Biochemist: What surface does this minibinder cover on its target, a MoaD family protein from a Candidatus Bathyarchaeota archaeon?

Target: MIRIDVNYFSNVRALTGESGSTLELPERSSVRDLLIIVAARYGDELREYLFTDEGGLHSHVVVILNGRGVGVLEGLDTALDDGDRVAILPSIGGG

Starting binder: QTPEQRRIPGGLTSKVARAFAEQGQPSPATLRGLIGDLTDAVRKYGNDDAEDMIRWLKRTLAALQ

The predicted pose of the binder on its target:
């Protein structure tokens, strides 16, 4: 198992009700696997905020892994390691 | 506390997100600028979400140095 520290901001924080959480995932889990677990933990409103009906990530969602936006990595297929830090926040304004 | 003290002022969260989406890994100068903007907003209005974001950005900046 690997441990991932996750931080939630703005609308994401509002939907989780938490500023962050620590999650345990199987080894060789991806960013996609993490977001699926987060959605399952906090419910359908968060799931719909994060994912399109087709299972992709909404363009208003930015995921940052260890200070790098996953868009410059492998996107949702980016692999996670033990102790990684992930932030989830919207790219569109609004409180 | 007023409603404004409970929110990040409009656009600051978007500014942070866009820096990471566009630059991948924003420079130390960019990170310091974002921290400054959020710090000014927190000093004026107080905002737990903004304080958490400042702390997170500072950790990100420290990792680059």
């Amino acid at each position: 198992m690997i441990r991932i520290d996750v931080n939630y901001f703005s609308n994401v924080r509002a939907l989780t009700g938490e500023s962050g959480s620590t999650l345990e995932l199987p080894e060789r889990s991806s960013v996609r696997d993490l977001l699926i677990i987060v959605a399952a933990r906090y419910g359908d409103e968060l799931r719909e905020y994060l994912f399109t009906d087709e299972g992709g990530l909404h363009s208003h969602v930015v995921v940052i892994l260890n200070g790098r936006g996953v868009g410059v990595l492998e996107g949702l297929d980016t692999a996670l390691d033990d102790g990684d830090r992930v932030a989830i926040l919207p790219s569109i304004g609004g409180g | 506390q007023t409603p404004e003290q409970r929110r990040i002022p409009g656009g600051l969260t978007s500014k942070v997100a866009r820096a990471f989406a566009e630059q991948g890994q924003p420079s130390p100068a960019t990170l310091r600028g974002l921290i400054g903007d959020l710090t000014d907003a927190v000093r004026k209005y107080g905002n737990d979400d903004a304080e958490d974001m400042i702390r997170w950005l500072k950790r990100t900046l420290a990792a680059l140095q």

Structural biologist: Its first and third helices cover a hydrophobic sheet face, including target Phe9, Val62, Ile64 and Leu89, plus neighboring loops and the tail. All structures and binding effects here are computed, not measured. Each round mutates the reference, the best binder so far, and only improvements carry forward.

Biochemist: Take Gly24Trp with Pro26Thr. The loop glycine makes a backbone hydrogen bond with target Gly69, and the proline grazes target Gly67. How does this fare?

Structural biologist: Far worse, by prediction. Trp24 bonds to target Arg68 instead, while Thr26 still grazes. Either mutation could distort the loop.

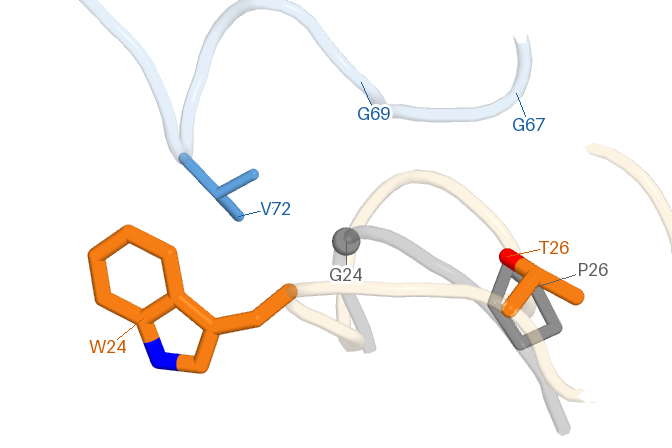
Gly24Trp and Pro26Thr near target Gly67, Gly69 and Val72, with old side chains gray, new ones orange and target residues blue. The close-ups each come from a single predicted structure, whose polar contacts are dashed; only those that persist from model to model count as bonds in the text.

Biochemist: Is Gly24Ser alone, at that Gly69 contact, predicted to bind better?

Structural biologist: No, worse. Serine makes no lasting target contact. The hydrogen bond probably needs a backbone shape that glycine adopts most easily.

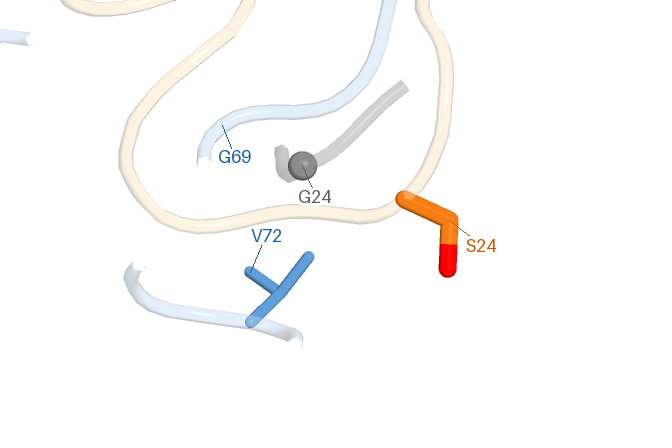
Gly24Ser near target Gly69 and Val72.

Biochemist: Gly24Leu revisits that position, alongside Asp52Ser, where aspartate forms a salt bridge with target Arg13. Does binding shift?

Structural biologist: Downward, in the model. Leucine reaches target Arg68 and Val72, but the backbone bond and salt bridge both vanish. Either loss could outweigh the added packing.

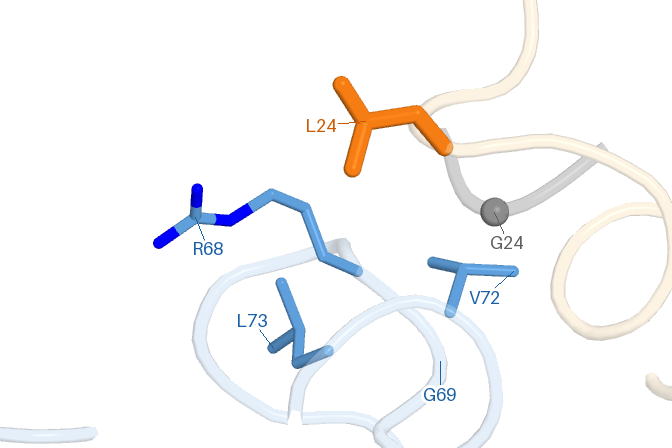
Gly24Leu near target Arg68, Gly69 and Val72.

Biochemist: Val16Ala alters a residue resting on target Leu89, and Gly24Ile the Gly69 partner. Is the pair a downgrade?

Structural biologist: Yes, a large predicted one. No reliable pose emerges, so new contacts and individual effects are unknown.

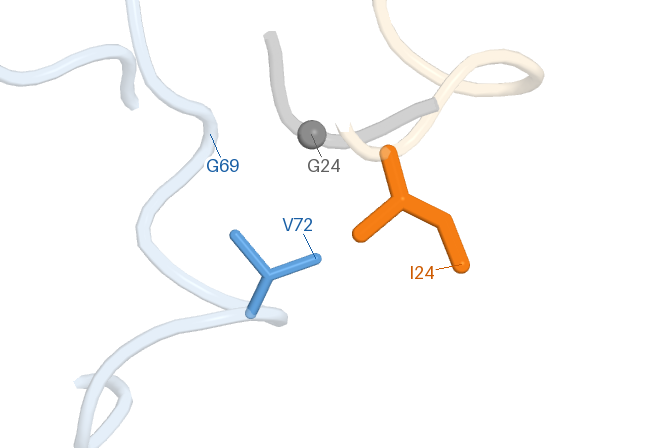
Gly24Ile laid onto the earlier design's pose, near target Gly69 and Val72.

Biochemist: Ala17 nestles against target Val62, Leu89 and Ser91, and Met53 against target Phe9. How does Ala17Asn with Met53Leu fare?

Structural biologist: Far worse, as modelled. Leu53 keeps its partner, but Asn17 and binder Val16 both lose Leu89. A polar amide may suit this greasy spot poorly, though its effect isn't isolated.

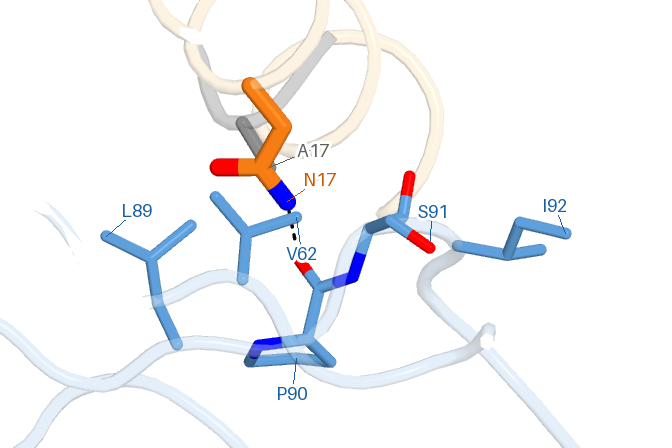
Ala17Asn near target Val62, Leu89 and Ser91.

Biochemist: Thr60 only brushes target Gly67. Does Thr60Ile make a better binder?

Structural biologist: Yes, predicted better, and it becomes the reference. Isoleucine packs against Gly67, and binder Thr13 and Asp49 gain hydrogen bonds to target Ser10. A larger nonpolar side chain probably covers the exposed glycine more fully.

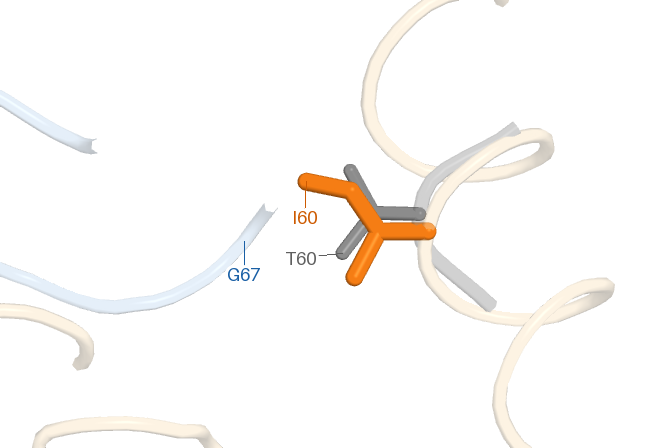
Thr60Ile beside target Gly67.

Biochemist: Ile8 skims target Ser10, while Met53 leans on target Phe9. How does binding move with Ile8Val and Met53Phe?

Structural biologist: The prediction moves down. Val8 loses touch, while Phe53 keeps Phe9 and adds target Leu89. The rigid ring may fit less comfortably than flexible methionine, but the contacts don't settle it.

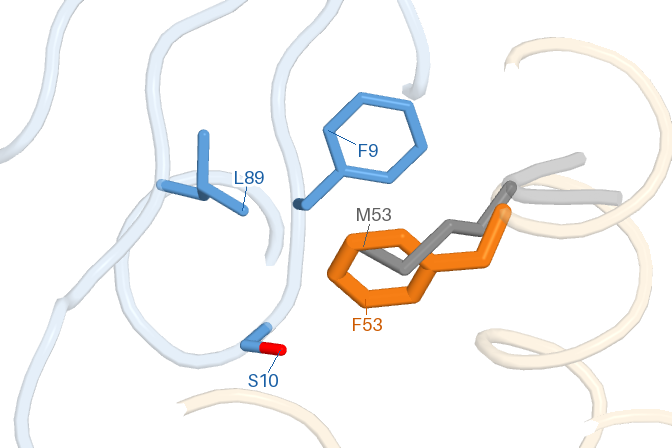
Met53Phe near target Phe9, Ser10 and Leu89.

Biochemist: Phe20 covers target Ile64 and Gly67, and Ile60 also meets Gly67. Is Phe20Asn with Ile60Gly a step down?

Structural biologist: Yes, a steep predicted drop, with no dependable pose. Together they probably strip the hydrophobic cover from this patch, and glycine may loosen the helix.

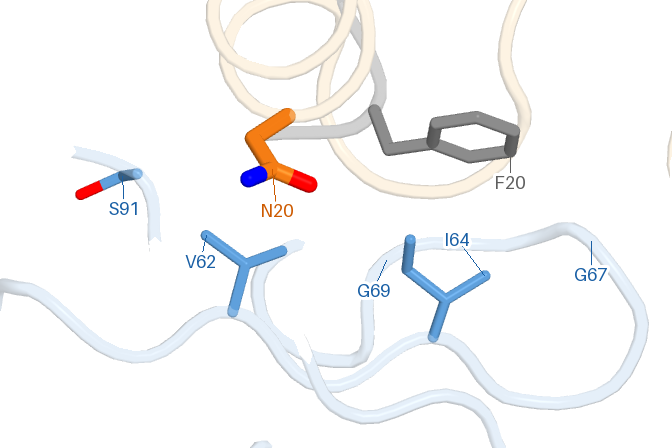
Phe20Asn laid onto the earlier design's pose, near target Val62, Ile64 and Gly67.

Biochemist: Ala17Gly returns to the target's Val62, Leu89 and Ser91, while Gln25Met changes a residue lying against target Arg68. How do they do?

Structural biologist: About equally, by prediction, so neither is kept. Gly17 touches only lightly, and Met25 retains Arg68. Shrinking position 17 seems tolerable, unless methionine compensates.

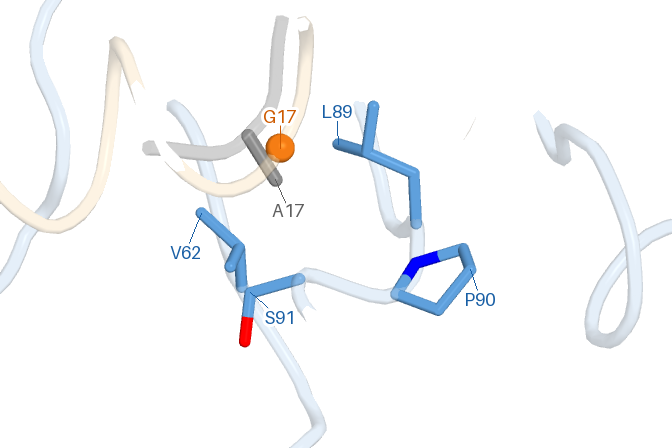
Ala17Gly near target Val62, Leu89 and Ser91.

Biochemist: Arg7 hydrogen-bonds to target Asn11, and Gly24 to target Gly69. Is Arg7Tyr with Gly24Val predicted to be better?

Structural biologist: No, worse. Tyr7 lies against target Arg13 and Ala14, and Val24 against target Arg68. Both original hydrogen bonds disappear, and the earlier serine result makes losing glycine a likely contributor.

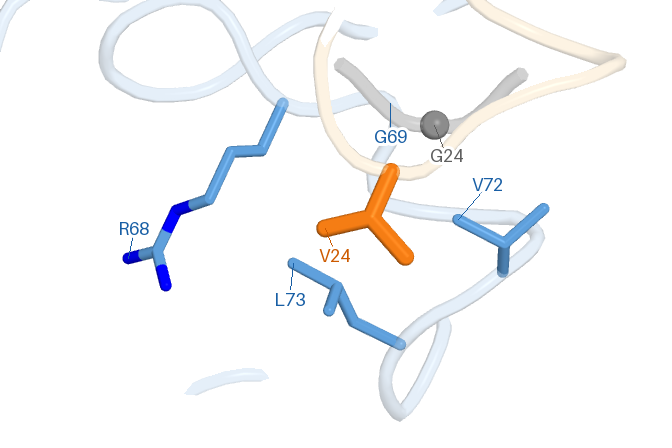
Gly24Val near target Arg68, Gly69 and Val72.

Biochemist: Binder Thr13 hydrogen-bonds to target Ser10 and touches Pro90, while Gln25 meets target Arg68. Do Thr13Leu and Gln25Glu shift binding?

Structural biologist: Upward, in the model, and both join the reference. Leu13 only grazes target Phe9, Ser10 and Leu89, but binder Phe20, Asp49 and Trp56 gain packing. Glu25 stays against Arg68, where its negative charge may help, though no salt bridge appears. Neither earns sole credit.

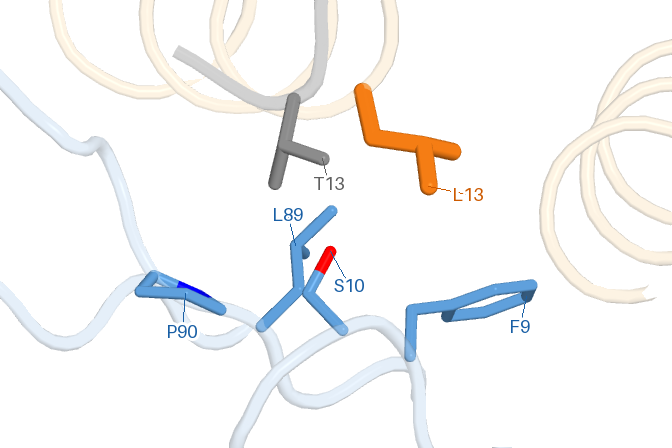
Thr13Leu near target Phe9, Ser10, Leu89 and Pro90.

Biochemist: Binder Pro9 has no stable target contact, and Arg18 brushes target Ser91. Is Pro9Phe with Arg18Lys a downgrade?

Structural biologist: No, a predicted upgrade, and both carry forward. Lys18 packs against Ser91, and binder Ser14 regains a hydrogen bond to that residue's backbone. The new phenylalanine makes no lasting contact, but removing proline might steady the first helix.

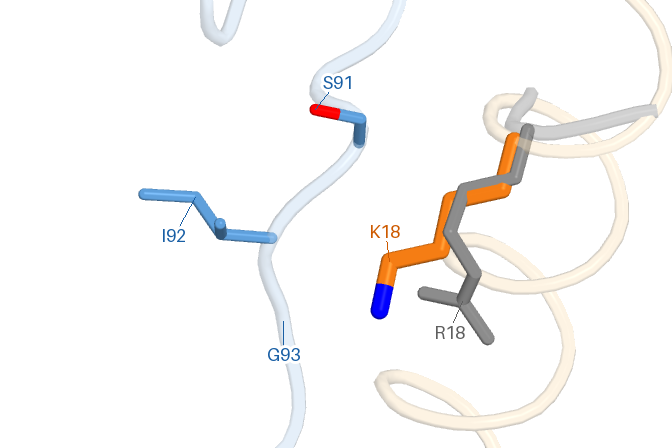
Arg18Lys near target Ser91, Ile92 and Gly93.

Biochemist: Asp49 touches target Phe9, bonds to Ser10's backbone and pairs with Arg13. Trp56 spans target Asn7, Phe9, Ile64 and Ala87. How does Asp49Gln with Trp56Tyr fare?

Structural biologist: Worse, as computed. Glutamine keeps the hydrogen bond but loses the salt bridge, and tyrosine loses Asn7 and Phe9. The missing charge, the smaller ring, or both could explain it.

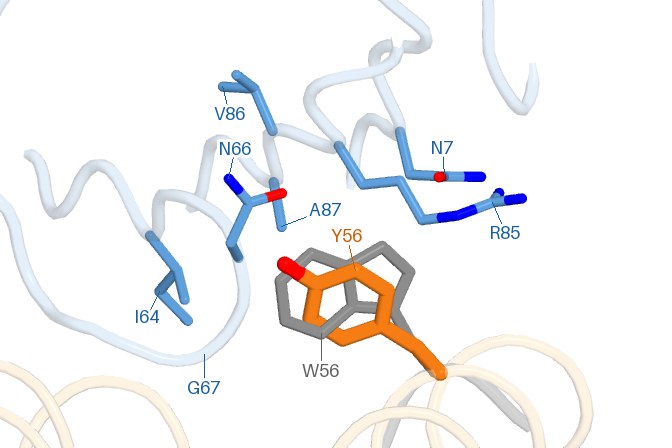
Trp56Tyr near target Asn7, Ile64 and Ala87.

Biochemist: Gly10 skims target Gly93 and Gly94, while Gly33 has no steady partner. Is Gly10Asp with Gly33Ser any better?

Structural biologist: No, predicted comparable, so the reference stands. Asp10 bonds to target Ser10 and packs against Gly93, while Ser33 stays clear. The cost of shedding water may offset the new bond.

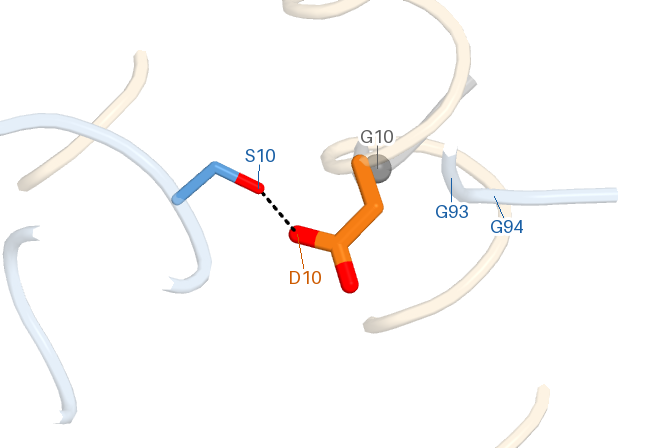
Gly10Asp near target Ser10, Gly93 and Gly94.

Biochemist: Arg6 makes no persistent target contact. Does Arg6Val move binding?

Structural biologist: Not appreciably, by prediction. Valine makes none either, so this position probably contributes little.

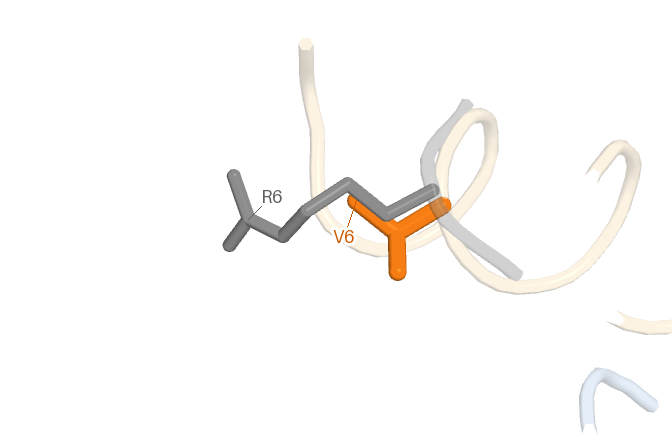
Arg6Val, with no target residue close enough to draw.

Biochemist: Arg7 now rests on target Gly94, and Asp49 engages target Phe9, Ser10 and Arg13. Is Arg7Tyr with Asp49Glu a step down?

Structural biologist: No, the model calls it a lateral move. Tyr7 grazes the target's tail, and glutamate preserves aspartate's contacts, including the salt bridge. Charge seems to matter more than length here.

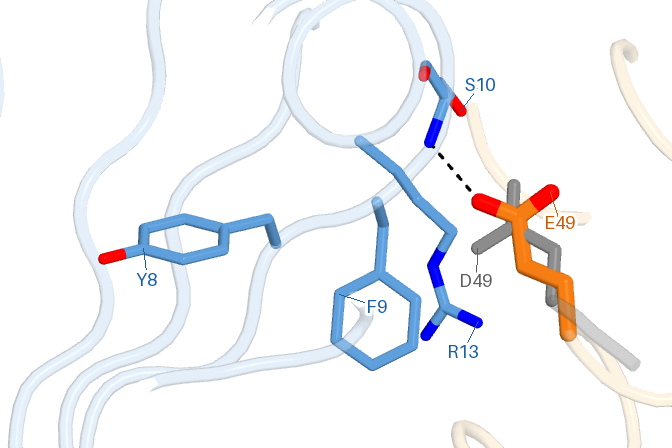
Asp49Glu near target Phe9, Ser10 and Arg13.

Biochemist: Lys18 sits against target Ser91, and Asp49 still pairs with target Arg13. How does Lys18Arg with Asp49Glu fare?

Structural biologist: About equally, in the prediction. Glutamate again holds the salt bridge. Arg18 gains a hydrogen bond to Ser91's backbone while binder Ser14 loses its own, perhaps an even trade.

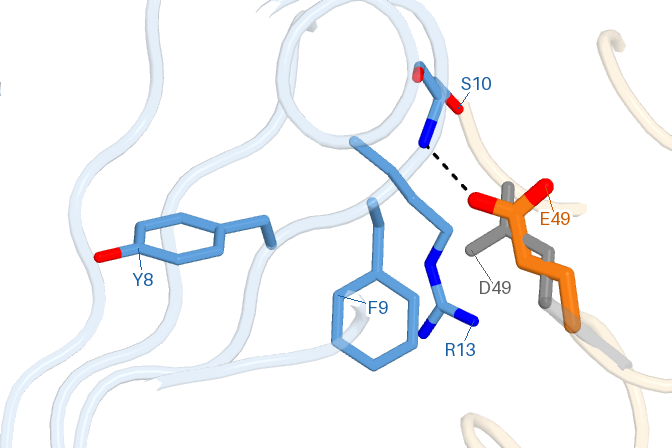
Asp49Glu beside target Tyr8, Phe9, Ser10 and Arg13.

Biochemist: Which design is best overall?

Structural biologist: The one carrying Pro9Phe, Thr13Leu, Arg18Lys, Gln25Glu and Thr60Ile. It is predicted to bind far better than the start, with a confidently modelled interface.

Final binder: QTPEQRRIFGGLLSKVAKAFAEQGEPSPATLRGLIGDLTDAVRKYGNDDAEDMIRWLKRILAALQ

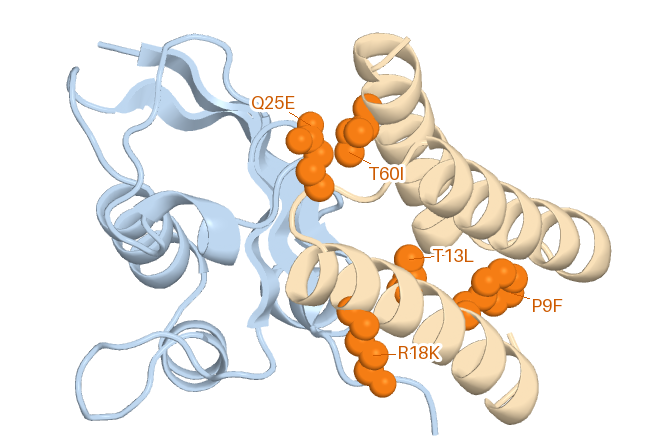
The final complex, with the target pale blue, the binder pale orange and side chains differing from the start as orange spheres.

Biochemist: What does this target want from a binder?

Structural biologist: The predictions favor hydrophobic cover for its sheet and adjoining loop: binder Phe20 and Trp56 over target Ile64, Met53 on target Phe9, and Ile60 against target Gly67. They also favor a small residue at binder position 17, glycine at 24 for the backbone bond to target Gly69, and acids at 49 and 52 facing target Arg13. Binder Leu13, Glu25, Phe9 and Lys18 belong to favorable pairs, with their individual value unresolved.

The clearest thing to avoid is replacing Gly24. Polar residues at binder positions 17 or 20, a smaller ring at 56 and neutralizing the acids also look unfavorable, though that evidence comes from paired mutations.